# Designing a minibinder for a GNAT-family acetyltransferase

A lone tryptophan from late in the target's chain sits at the edge of this binding site, beside a long loop and neighbouring helices. The target is a GNAT-family acetyltransferase, and the binder is an 80-residue miniprotein. Every structure and effect here is computed, and none rests on a binding measurement.

Target sequence: MIDFIYGEDARVTAWVARRIGVKFGDTTAIGVERDGELIAGVVYDRYTGNDICMHVAAEPGARWATKQAMFRFFVYPFVQLKCSRVTGLVGANNHAARRFDEHVGFVQEGLLRRGMEDGSDLIVYGMLREECRWISDEPAARTC

Starting binder: QLEQLRELLEDLAEADEDNEDGPIAIMVEMEGGLLFVGWKEDGEIIVYPNADPDAVFESSDIDEIVEWVKKTSEEYNAAQ

Folding the sequences together gives this model.
Amino acid sequence: MIDFIYGEDARVTAWVARRIGVKFGDTTAIGVERDGELIAGVVYDRYTGNDICMHVAAEPGARWATKQAMFRFFVYPFVQLKCSRVTGLVGANNHAARRFDEHVGFVQEGLLRRGMEDGSDLIVYGMLREECRWISDEPAARTC
Amino acid sequence: QLEQLRELLEDLAEADEDNEDGPIAIMVEMEGGLLFVGWKEDGEIIVYPNADPDAVFESSDIDEIVEWVKKTSEEYNAAQ
Repeated sequence: MIDFIYGEDARVTAWVARRIGVKFGDTTAIGVERDGELIAGVVYDRYTGNDICMHVAAEPGARWATKQAMFRFFVYPFVQLKCSRVTGLVGANNHAARRFDEHVGFVQEGLLRRGMEDGSDLIVYGMLREECRWISDEPAARTC
Repeated sequence: QLEQLRELLEDLAEADEDNEDGPIAIMVEMEGGLLFVGWKEDGEIIVYPNADPDAVFESSDIDEIVEWVKKTSEEYNAAQ
């Protein structure tokens, strides 16, 4: 059974930080648990009032990335915070994460040369609110 | 590893027939690195081996996916 974990920002942030090697300041986070153990998490930081950065980590092989998970991950920035866009920062050599971001609808917007802590390049991904297919019902319910 | 990939894809195809909320993507640990597996809305399965960032394949046929992954893994390992 998959459970979504809210209100445990410090625990989920630490879990994600260990896996992607990022030091976080102030964050909000959503965890995904199976049988009481975290299998994935999203950390949000760098909220500007209109944009927020999303950072995702998951256990390899875990079946966490469902339509329900995508809905919960994107409803927070786009509907609750009313952001017009979200940002994803991915190391250029993290091809798996780049494939995931592109698969869920992120678009590459830039490259920061030597933007990673180890001196490798950093890819800037973005998704606009109107591009997010995960918070729009294909039935007309959300457009009412 | 290839047999585990086939079983995974077959299991998820059966879950979809039962209207279960299956994954839209999964990262599979393979010899030589992670394999990205994604399910597109048109029914295609797309695979990207992490070891070869330029390699990509998509098909609705699980046998074709597994065979492509096998060939690509063998070719990549032979070139190392």

Each candidate mutates the best design so far, called the incumbent, and is compared with it. Mutations are always in the binder, while three-letter names such as Trp134 belong to the target unless marked otherwise.

## 1. Positions 8 and 21

Swapping leucine 8 to glutamate and aspartate 21 to histidine is predicted to weaken binding. The leucine, in the first helix, grazes Arg63, and the loop aspartate rests on Thr66. The mutant has no reliable pose, so neither change can be singled out. The starting design remains the incumbent.

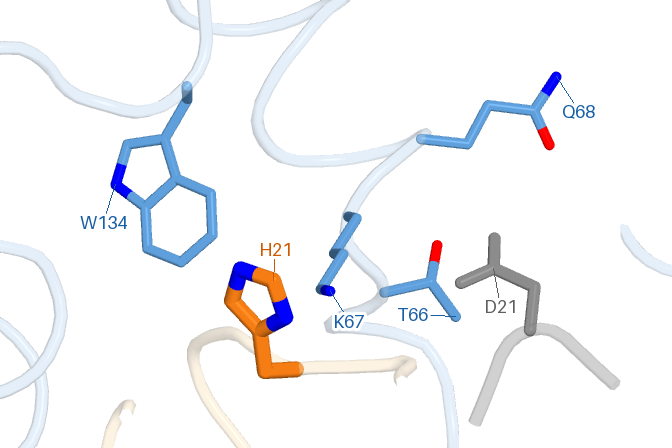
Aspartate 21 to histidine, overlaid on the earlier pose near Thr66 and Lys67, with the old side chain gray, the new one orange and target residues blue. Only one of the repeated predictions is pictured each time, with dashes for its possible hydrogen bonds; the text follows the consensus of the predictions, so the two can differ.

## 2. Positions 23, 36, 38 and 46

Proline 23 to alanine, phenylalanine 36 to leucine, glycine 38 to lysine and isoleucine 46 to leucine are together unfavorable in the prediction. Only the phenylalanine, on the second strand, has substantial contacts to begin with, against Arg99, Phe100 and His103. Losing its ring may matter, but no trustworthy complex emerges to show it, and the set is dropped.

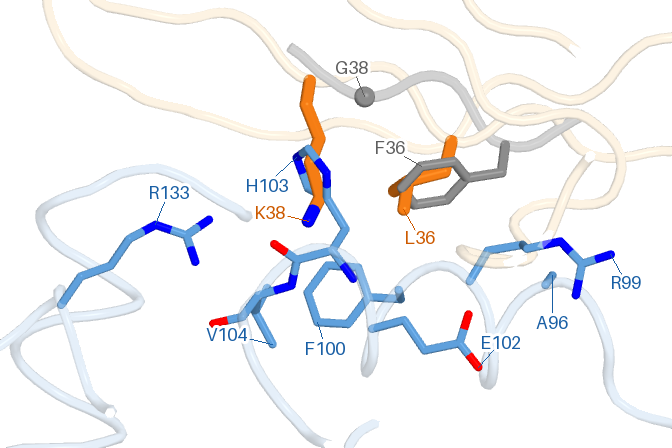
Phenylalanine 36 to leucine and glycine 38 to lysine, overlaid on the earlier pose near Arg99, Phe100 and His103.

## 3. Positions 26, 27 and 36

Isoleucine 26 to leucine, methionine 27 to isoleucine and phenylalanine 36 to tyrosine give weaker predicted binding than the incumbent. On the first strand, the original isoleucine lies along Gly61, Ala62 and Arg63, while the methionine pairs its backbone with Gly61 and touches Ala96 and Phe100. The mutant cannot be placed confidently, suggesting that even conservative changes can upset this packing.

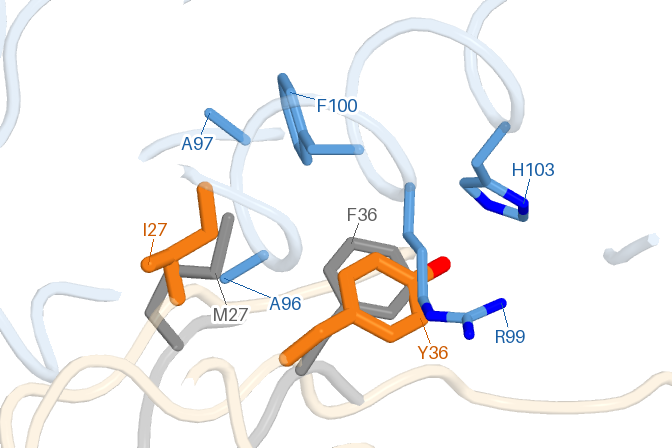
Methionine 27 to isoleucine and phenylalanine 36 to tyrosine, near Ala96, Phe100 and His103.

## 4. Positions 23, 25 and 41

Proline 23 to phenylalanine, alanine 25 to leucine and glutamate 41 to lysine appear, in the model, to compromise binding. The loop alanine sits against Phe100, where a larger group may not fit, and the glutamate forms a salt bridge with Arg133 that lysine cannot. Both explanations are inferences, since the new pose is uncertain.

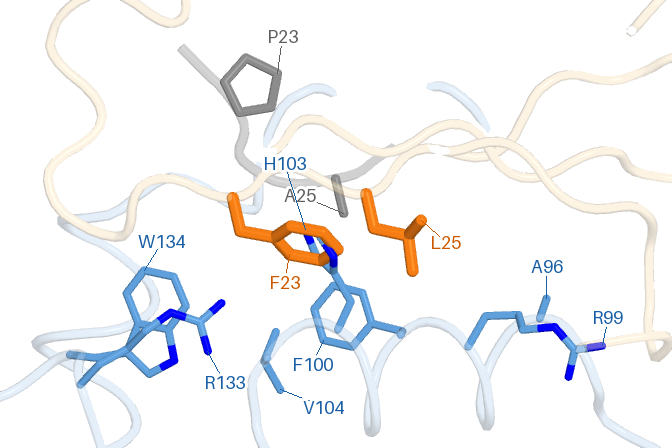
Proline 23 to phenylalanine and alanine 25 to leucine, overlaid on the earlier pose near Phe100 and Trp134.

## 5. Positions 12, 25 and 36

Changing leucine 12 to aspartate, alanine 25 to glycine and phenylalanine 36 to leucine should leave a weaker binder, by the prediction. Each removes nonpolar surface: the helical leucine from Arg63, the other two from around Phe100. That is a plausible cost, although no dependable pose confirms it. The incumbent stays.

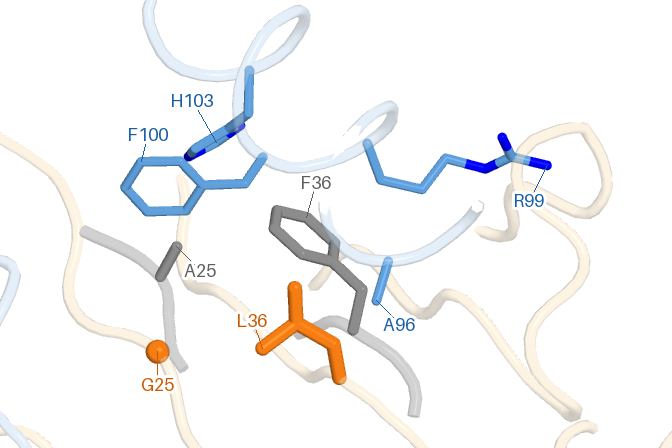
Phenylalanine 36 to leucine and alanine 25 to glycine, overlaid on the earlier pose near Phe100.

## 6. Position 22

Glycine 22 to alanine has essentially no predicted effect. Either residue only skims Ala65, Thr66 and Lys67. Nearby, the binder's Glu17 gains a hydrogen bond involving the backbone with Lys67, and its Glu20 pairs backbones with Lys67 and Gln68. Extra bonds need not add up to an advantage, and the mutation is not kept.

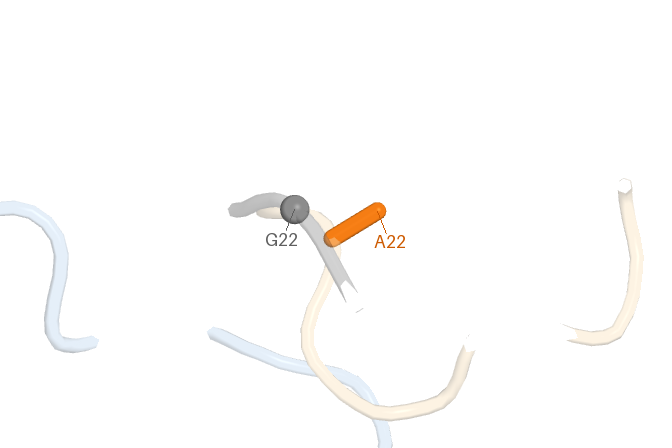
Glycine 22 to alanine, with no target residue close enough to draw.

## 7. Positions 23 and 34

Proline 23 to histidine with leucine 34 to isoleucine comes out weaker than the incumbent in predicted binding. The proline lightly touches Arg63, Ala65 and Thr66, and the leucine, on the second strand, rests on Pro60. A polar ring or a branch near the backbone could disturb these spots, but the complex is too uncertain to tell.

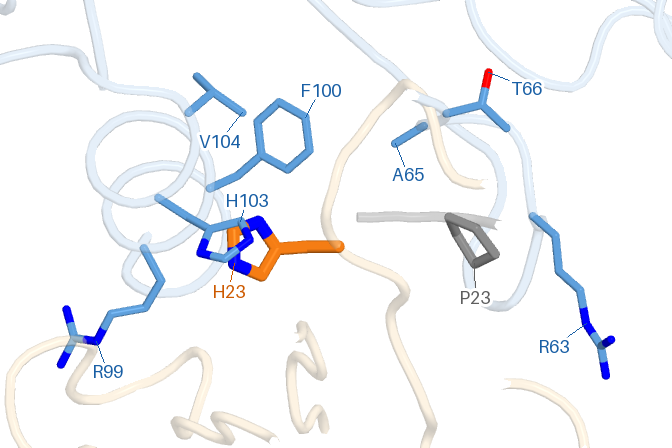
Proline 23 to histidine, overlaid on the earlier pose near Arg63, Ala65 and Thr66.

## 8. Position 50

Asparagine 50 to aspartate appears neutral in the model. The loop asparagine hydrogen-bonds to the backbone of His95 and Ala96, whereas aspartate, which has no side-chain hydrogen to donate, merely brushes them. A new salt bridge from the binder's Asp11 to Arg63 may offset the loss. Asparagine stays.

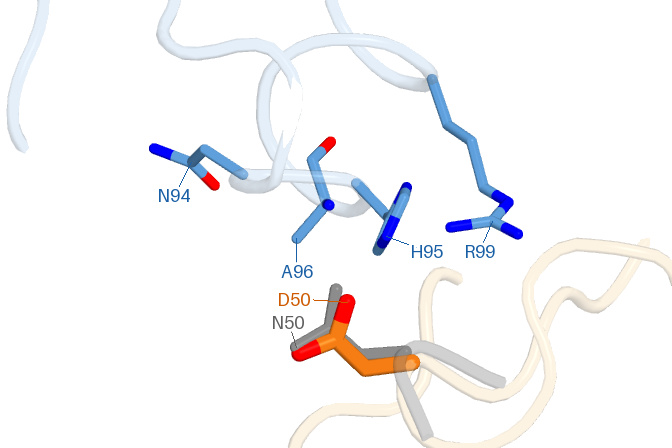
Asparagine 50 to aspartate, near His95 and Ala96.

## 9. Position 23

Swapping proline 23 to leucine is predicted to make a stronger binder. Where proline only grazes the target's loop, leucine packs against Arg63 and Ala65, and the binder's Gly22 gains a backbone bond with Lys67. Leucine probably suits the nonpolar stem of the arginine, and removing proline's ring may let the backbone settle. This becomes the incumbent.

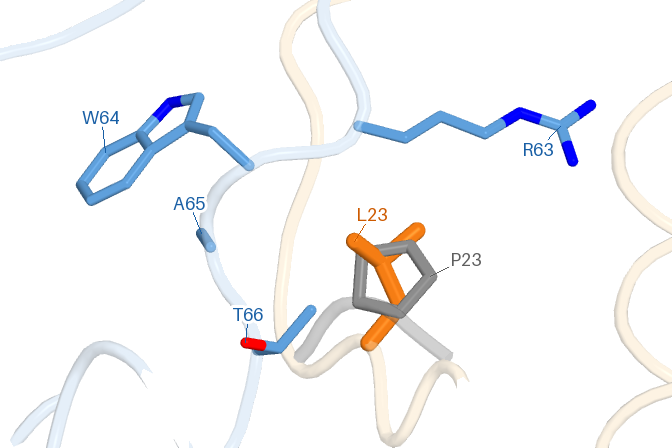
Proline 23 to leucine, near Arg63 and Ala65.

## 10. Positions 41 and 50

Glutamate 41 to tryptophan plus asparagine 50 to valine is strongly unfavorable in the prediction. In this incumbent the glutamate only just reaches Arg133, and the asparagine only just reaches His95 and Ala96. The mutant has no reliable pose, and such faint contacts do not explain so large a loss.

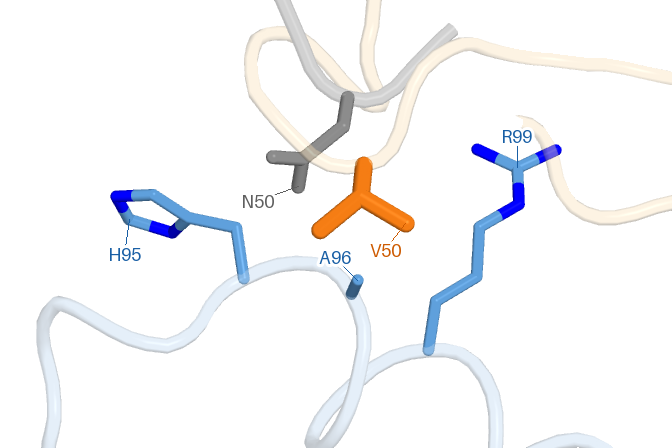
Asparagine 50 to valine, near His95, Ala96 and Arg99.

## 11. Position 8

Leucine 8 to lysine is predicted to bind far more weakly than the incumbent. A light contact with Arg63 gives way to an uncertain complex. Repulsion from the arginine is conceivable, but candidate 1 also fares worse with glutamate here, albeit with a second mutation. The simpler inference is that this helix position needs a nonpolar residue.

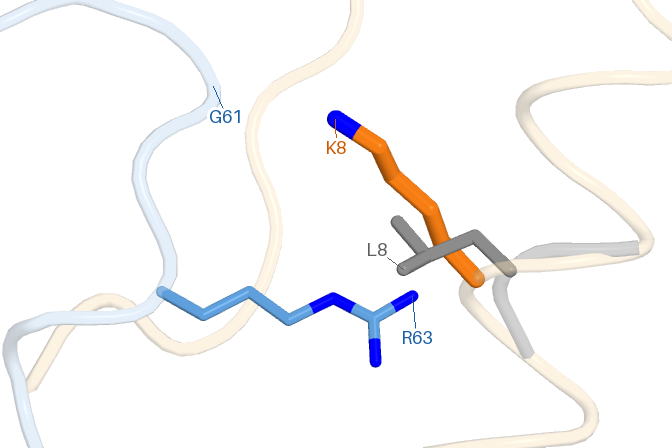
Leucine 8 to lysine, overlaid on the earlier pose near Gly61 and Arg63.

## 12. Positions 12, 29 and 50

Leucine 12 to glutamate, glutamate 29 to threonine and asparagine 50 to serine appear to compromise modelled binding severely. The original residues make glancing contact with Arg63, Pro60 and the His95 region, respectively, and the mutant finds no convincing pose. As in candidate 5, an acid replaces the helical leucine, but again it does not act alone.

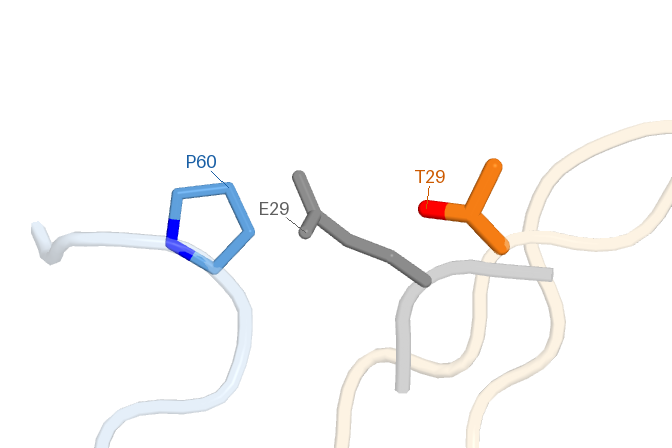
Glutamate 29 to threonine, overlaid on the earlier pose beside Pro60.

## 13. Position 49

Changing proline 49 to tryptophan is expected to leave a much weaker binder. This third-strand proline has no lasting target contact, so lost contacts cannot explain why the pose becomes unreliable. Proline may shape the loop that follows, or tryptophan may simply be too bulky. The incumbent stands.

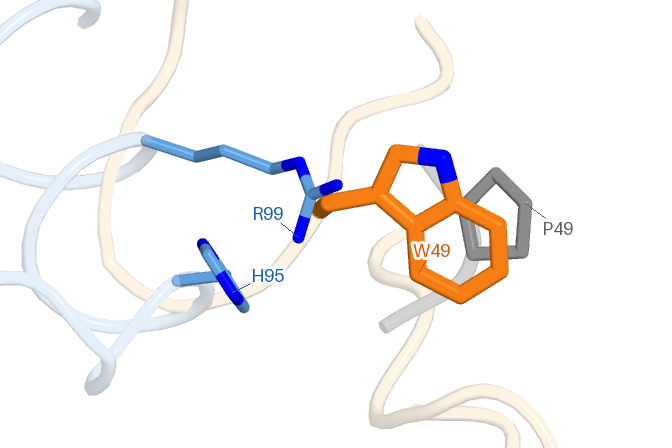
Proline 49 to tryptophan, overlaid on the earlier pose near His95 and Arg99.

## 14. Positions 22, 34 and 50

Glycine 22 to alanine, leucine 34 to arginine and asparagine 50 to glutamate are jointly favorable in the prediction. Position 22 keeps its backbone bond with Lys67, while the arginine loosens contact with Pro60 and the glutamate has no steady partner. The gain may come from the loop, where the binder's Glu20 pairs backbones with Lys67 and Gln68 and its Asp21 bonds to Gln68. Similar pairing brings no benefit in candidate 6, so credit is uncertain. All three mutations carry forward.

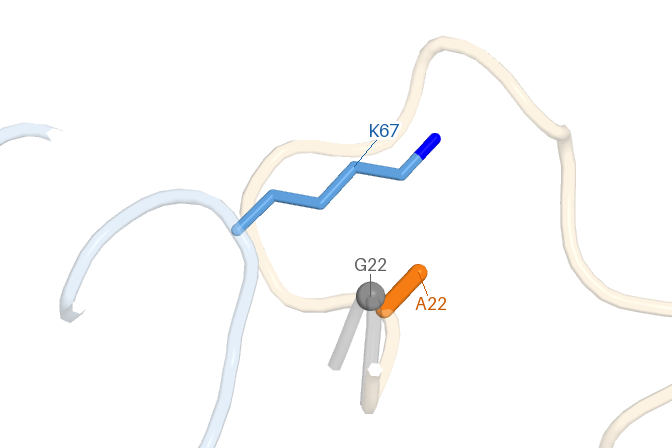
Glycine 22 to alanine, beside Lys67.

## 15. Positions 27 and 34

Methionine 27 to histidine with arginine 34 to leucine beats the incumbent in predicted binding. Methionine here packs only on Ala96. Histidine keeps that contact, adds Phe100, hydrogen-bonds to the Ala96 backbone and restores backbone pairing with Gly61. The leucine lightly touches Pro60 and Ala96, and the binder's Glu41 loses contact with Arg133. A ring that both packs and bonds may help, though it is not tested alone. Both mutations are kept.

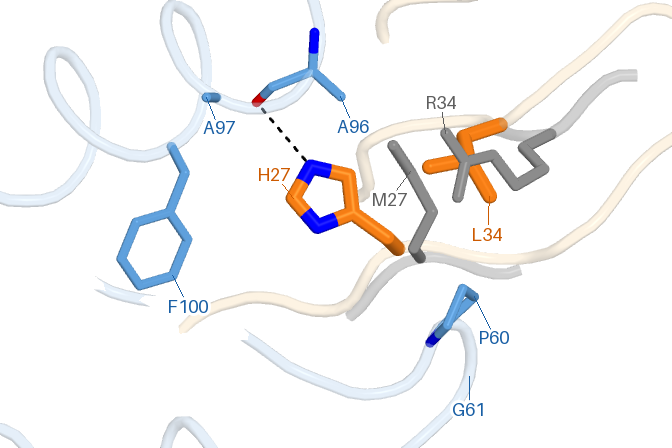
Methionine 27 to histidine and arginine 34 to leucine, near Pro60, Gly61, Ala96 and Phe100.

## 16. Positions 23, 26 and 27

Leucine 23 to alanine, isoleucine 26 to valine and histidine 27 to methionine appear to compromise predicted binding badly. Alanine gives up the packing on Arg63 and Ala65, valine keeps Gly61 but loses Ala62 and Arg63, and methionine retains only the backbone bond to Gly61. A salt bridge from the binder's Asp11 to Arg63 appears but evidently cannot compensate for the thinner packing.

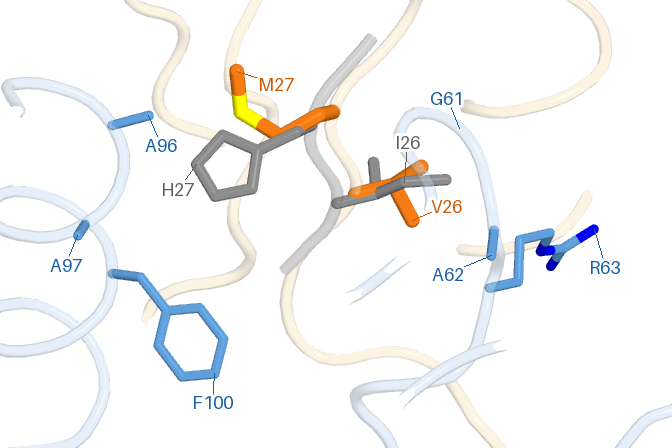
Histidine 27 to methionine and isoleucine 26 to valine, near Gly61, Arg63 and Phe100.

## 17. Positions 20, 21 and 24

Swapping glutamate 20 to aspartate, aspartate 21 to serine and isoleucine 24 to asparagine is predicted to leave a far weaker binder. The original acidic residues engage Lys67 and Gln68. The isoleucine pairs backbones with Ala65 and nestles among Ala65, Lys67, Met70 and Trp134. Burying a polar amide there is likely to be costly, though with no credible pose that remains an inference.

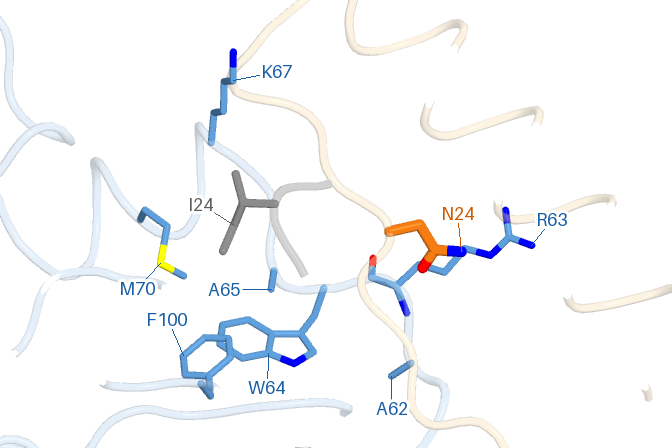
Isoleucine 24 to asparagine, overlaid on the earlier pose near Ala65, Lys67 and Met70.

## 18. Positions 27, 38 and 50

Histidine 27 to methionine, glycine 38 to alanine and glutamate 50 to asparagine are strongly favorable in the prediction. Methionine keeps the Gly61 backbone bond but trades Ala96 and Phe100 for Ala58 and Pro60. Asparagine bonds to the backbone of His95 and Ala96, which glutamate only brushes. The alanine makes no steady contact, whereas glycine grazes His103.

Elsewhere the binder's Leu8 packs on Gly61, its Asp11 bridges to Arg63 and its Ile24 reaches Thr66, while some contacts with Arg63, Ala65 and His103 lapse. The same methionine mutation appears in candidate 16, so context clearly matters. This set becomes the incumbent.

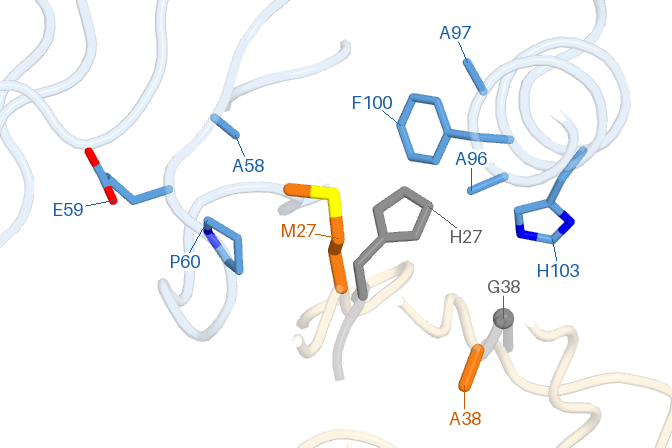
Histidine 27 to methionine and glycine 38 to alanine, near Ala58, Pro60 and His103.

## 19. Positions 17, 24, 35 and 51

Glutamate 17 to aspartate, isoleucine 24 to phenylalanine, leucine 35 to valine and alanine 51 to asparagine give stronger predicted binding than the incumbent. Phenylalanine loses Lys67 but keeps Ala65, Thr66, Met70 and Trp134, and extends to Phe100, His103 and Val104. Position 17 still bonds to Lys67, position 35 leaves Pro60 to graze Ala96, and position 51 still skims His95. The binder's Asn50 gains backbone pairing with His95, while its Ala22 loses that with Lys67. Fuller packing by the ring is the likeliest cause, though it is not isolated. All four mutations are kept.

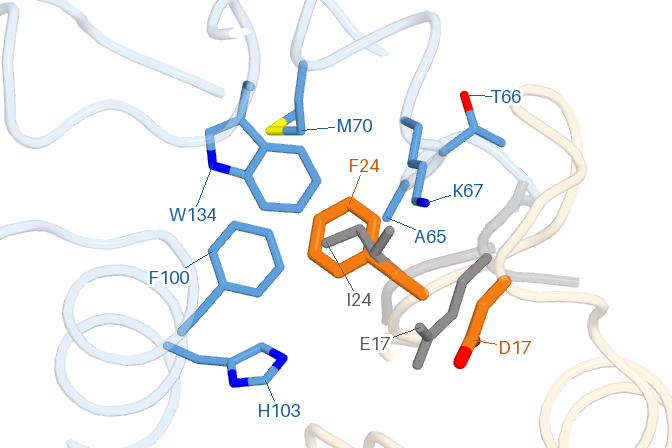
Isoleucine 24 to phenylalanine and glutamate 17 to aspartate, near Lys67, Met70, Phe100 and Trp134.

## The resulting design

Candidate 19 is the best overall, with a confidently modelled interface and far stronger predicted binding than the start.

Final binder: QLEQLRELLEDLAEADDDNEDALFAIMVEMEGGLVFVAWKEDGEIIVYPNNDPDAVFESSDIDEIVEWVKKTSEEYNAAQ

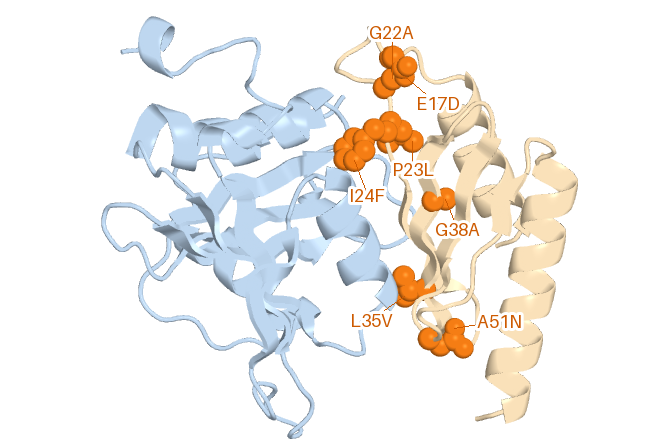
The whole final complex, with the target pale blue, the binder pale orange and side chains that differ from the start as orange spheres.

## What this target wants

The predictions favor a large nonpolar residue at binder position 24, with phenylalanine filling the space among Met70, Phe100, Val104 and Trp134. Around it they favor leucine at 23 against Arg63, the best-isolated gain, and a small alanine at 25 against Phe100.

Backbone bonds fasten the binder along the target, from position 27 to Gly61, 24 to Ala65, and 20 to Lys67 and Gln68. In the best model, the binder's Met27 covers Ala58 and Pro60, while its Leu8 and Asp11 offer Arg63 packing and an opposite charge. Its Trp39 and Tyr48 lie against the helix bearing Arg99, and its Asn50 bonds to the backbone of His95 and Ala96, although acids at 50 are sometimes tolerated.

The predictions argue most clearly against lysine at 8 and tryptophan at 49. With less certainty, because those mutations come in groups, they discourage acids at 8 and 12, a polar residue at 24, shorter side chains at 23 and 26, and replacing alanine 25 or phenylalanine 36.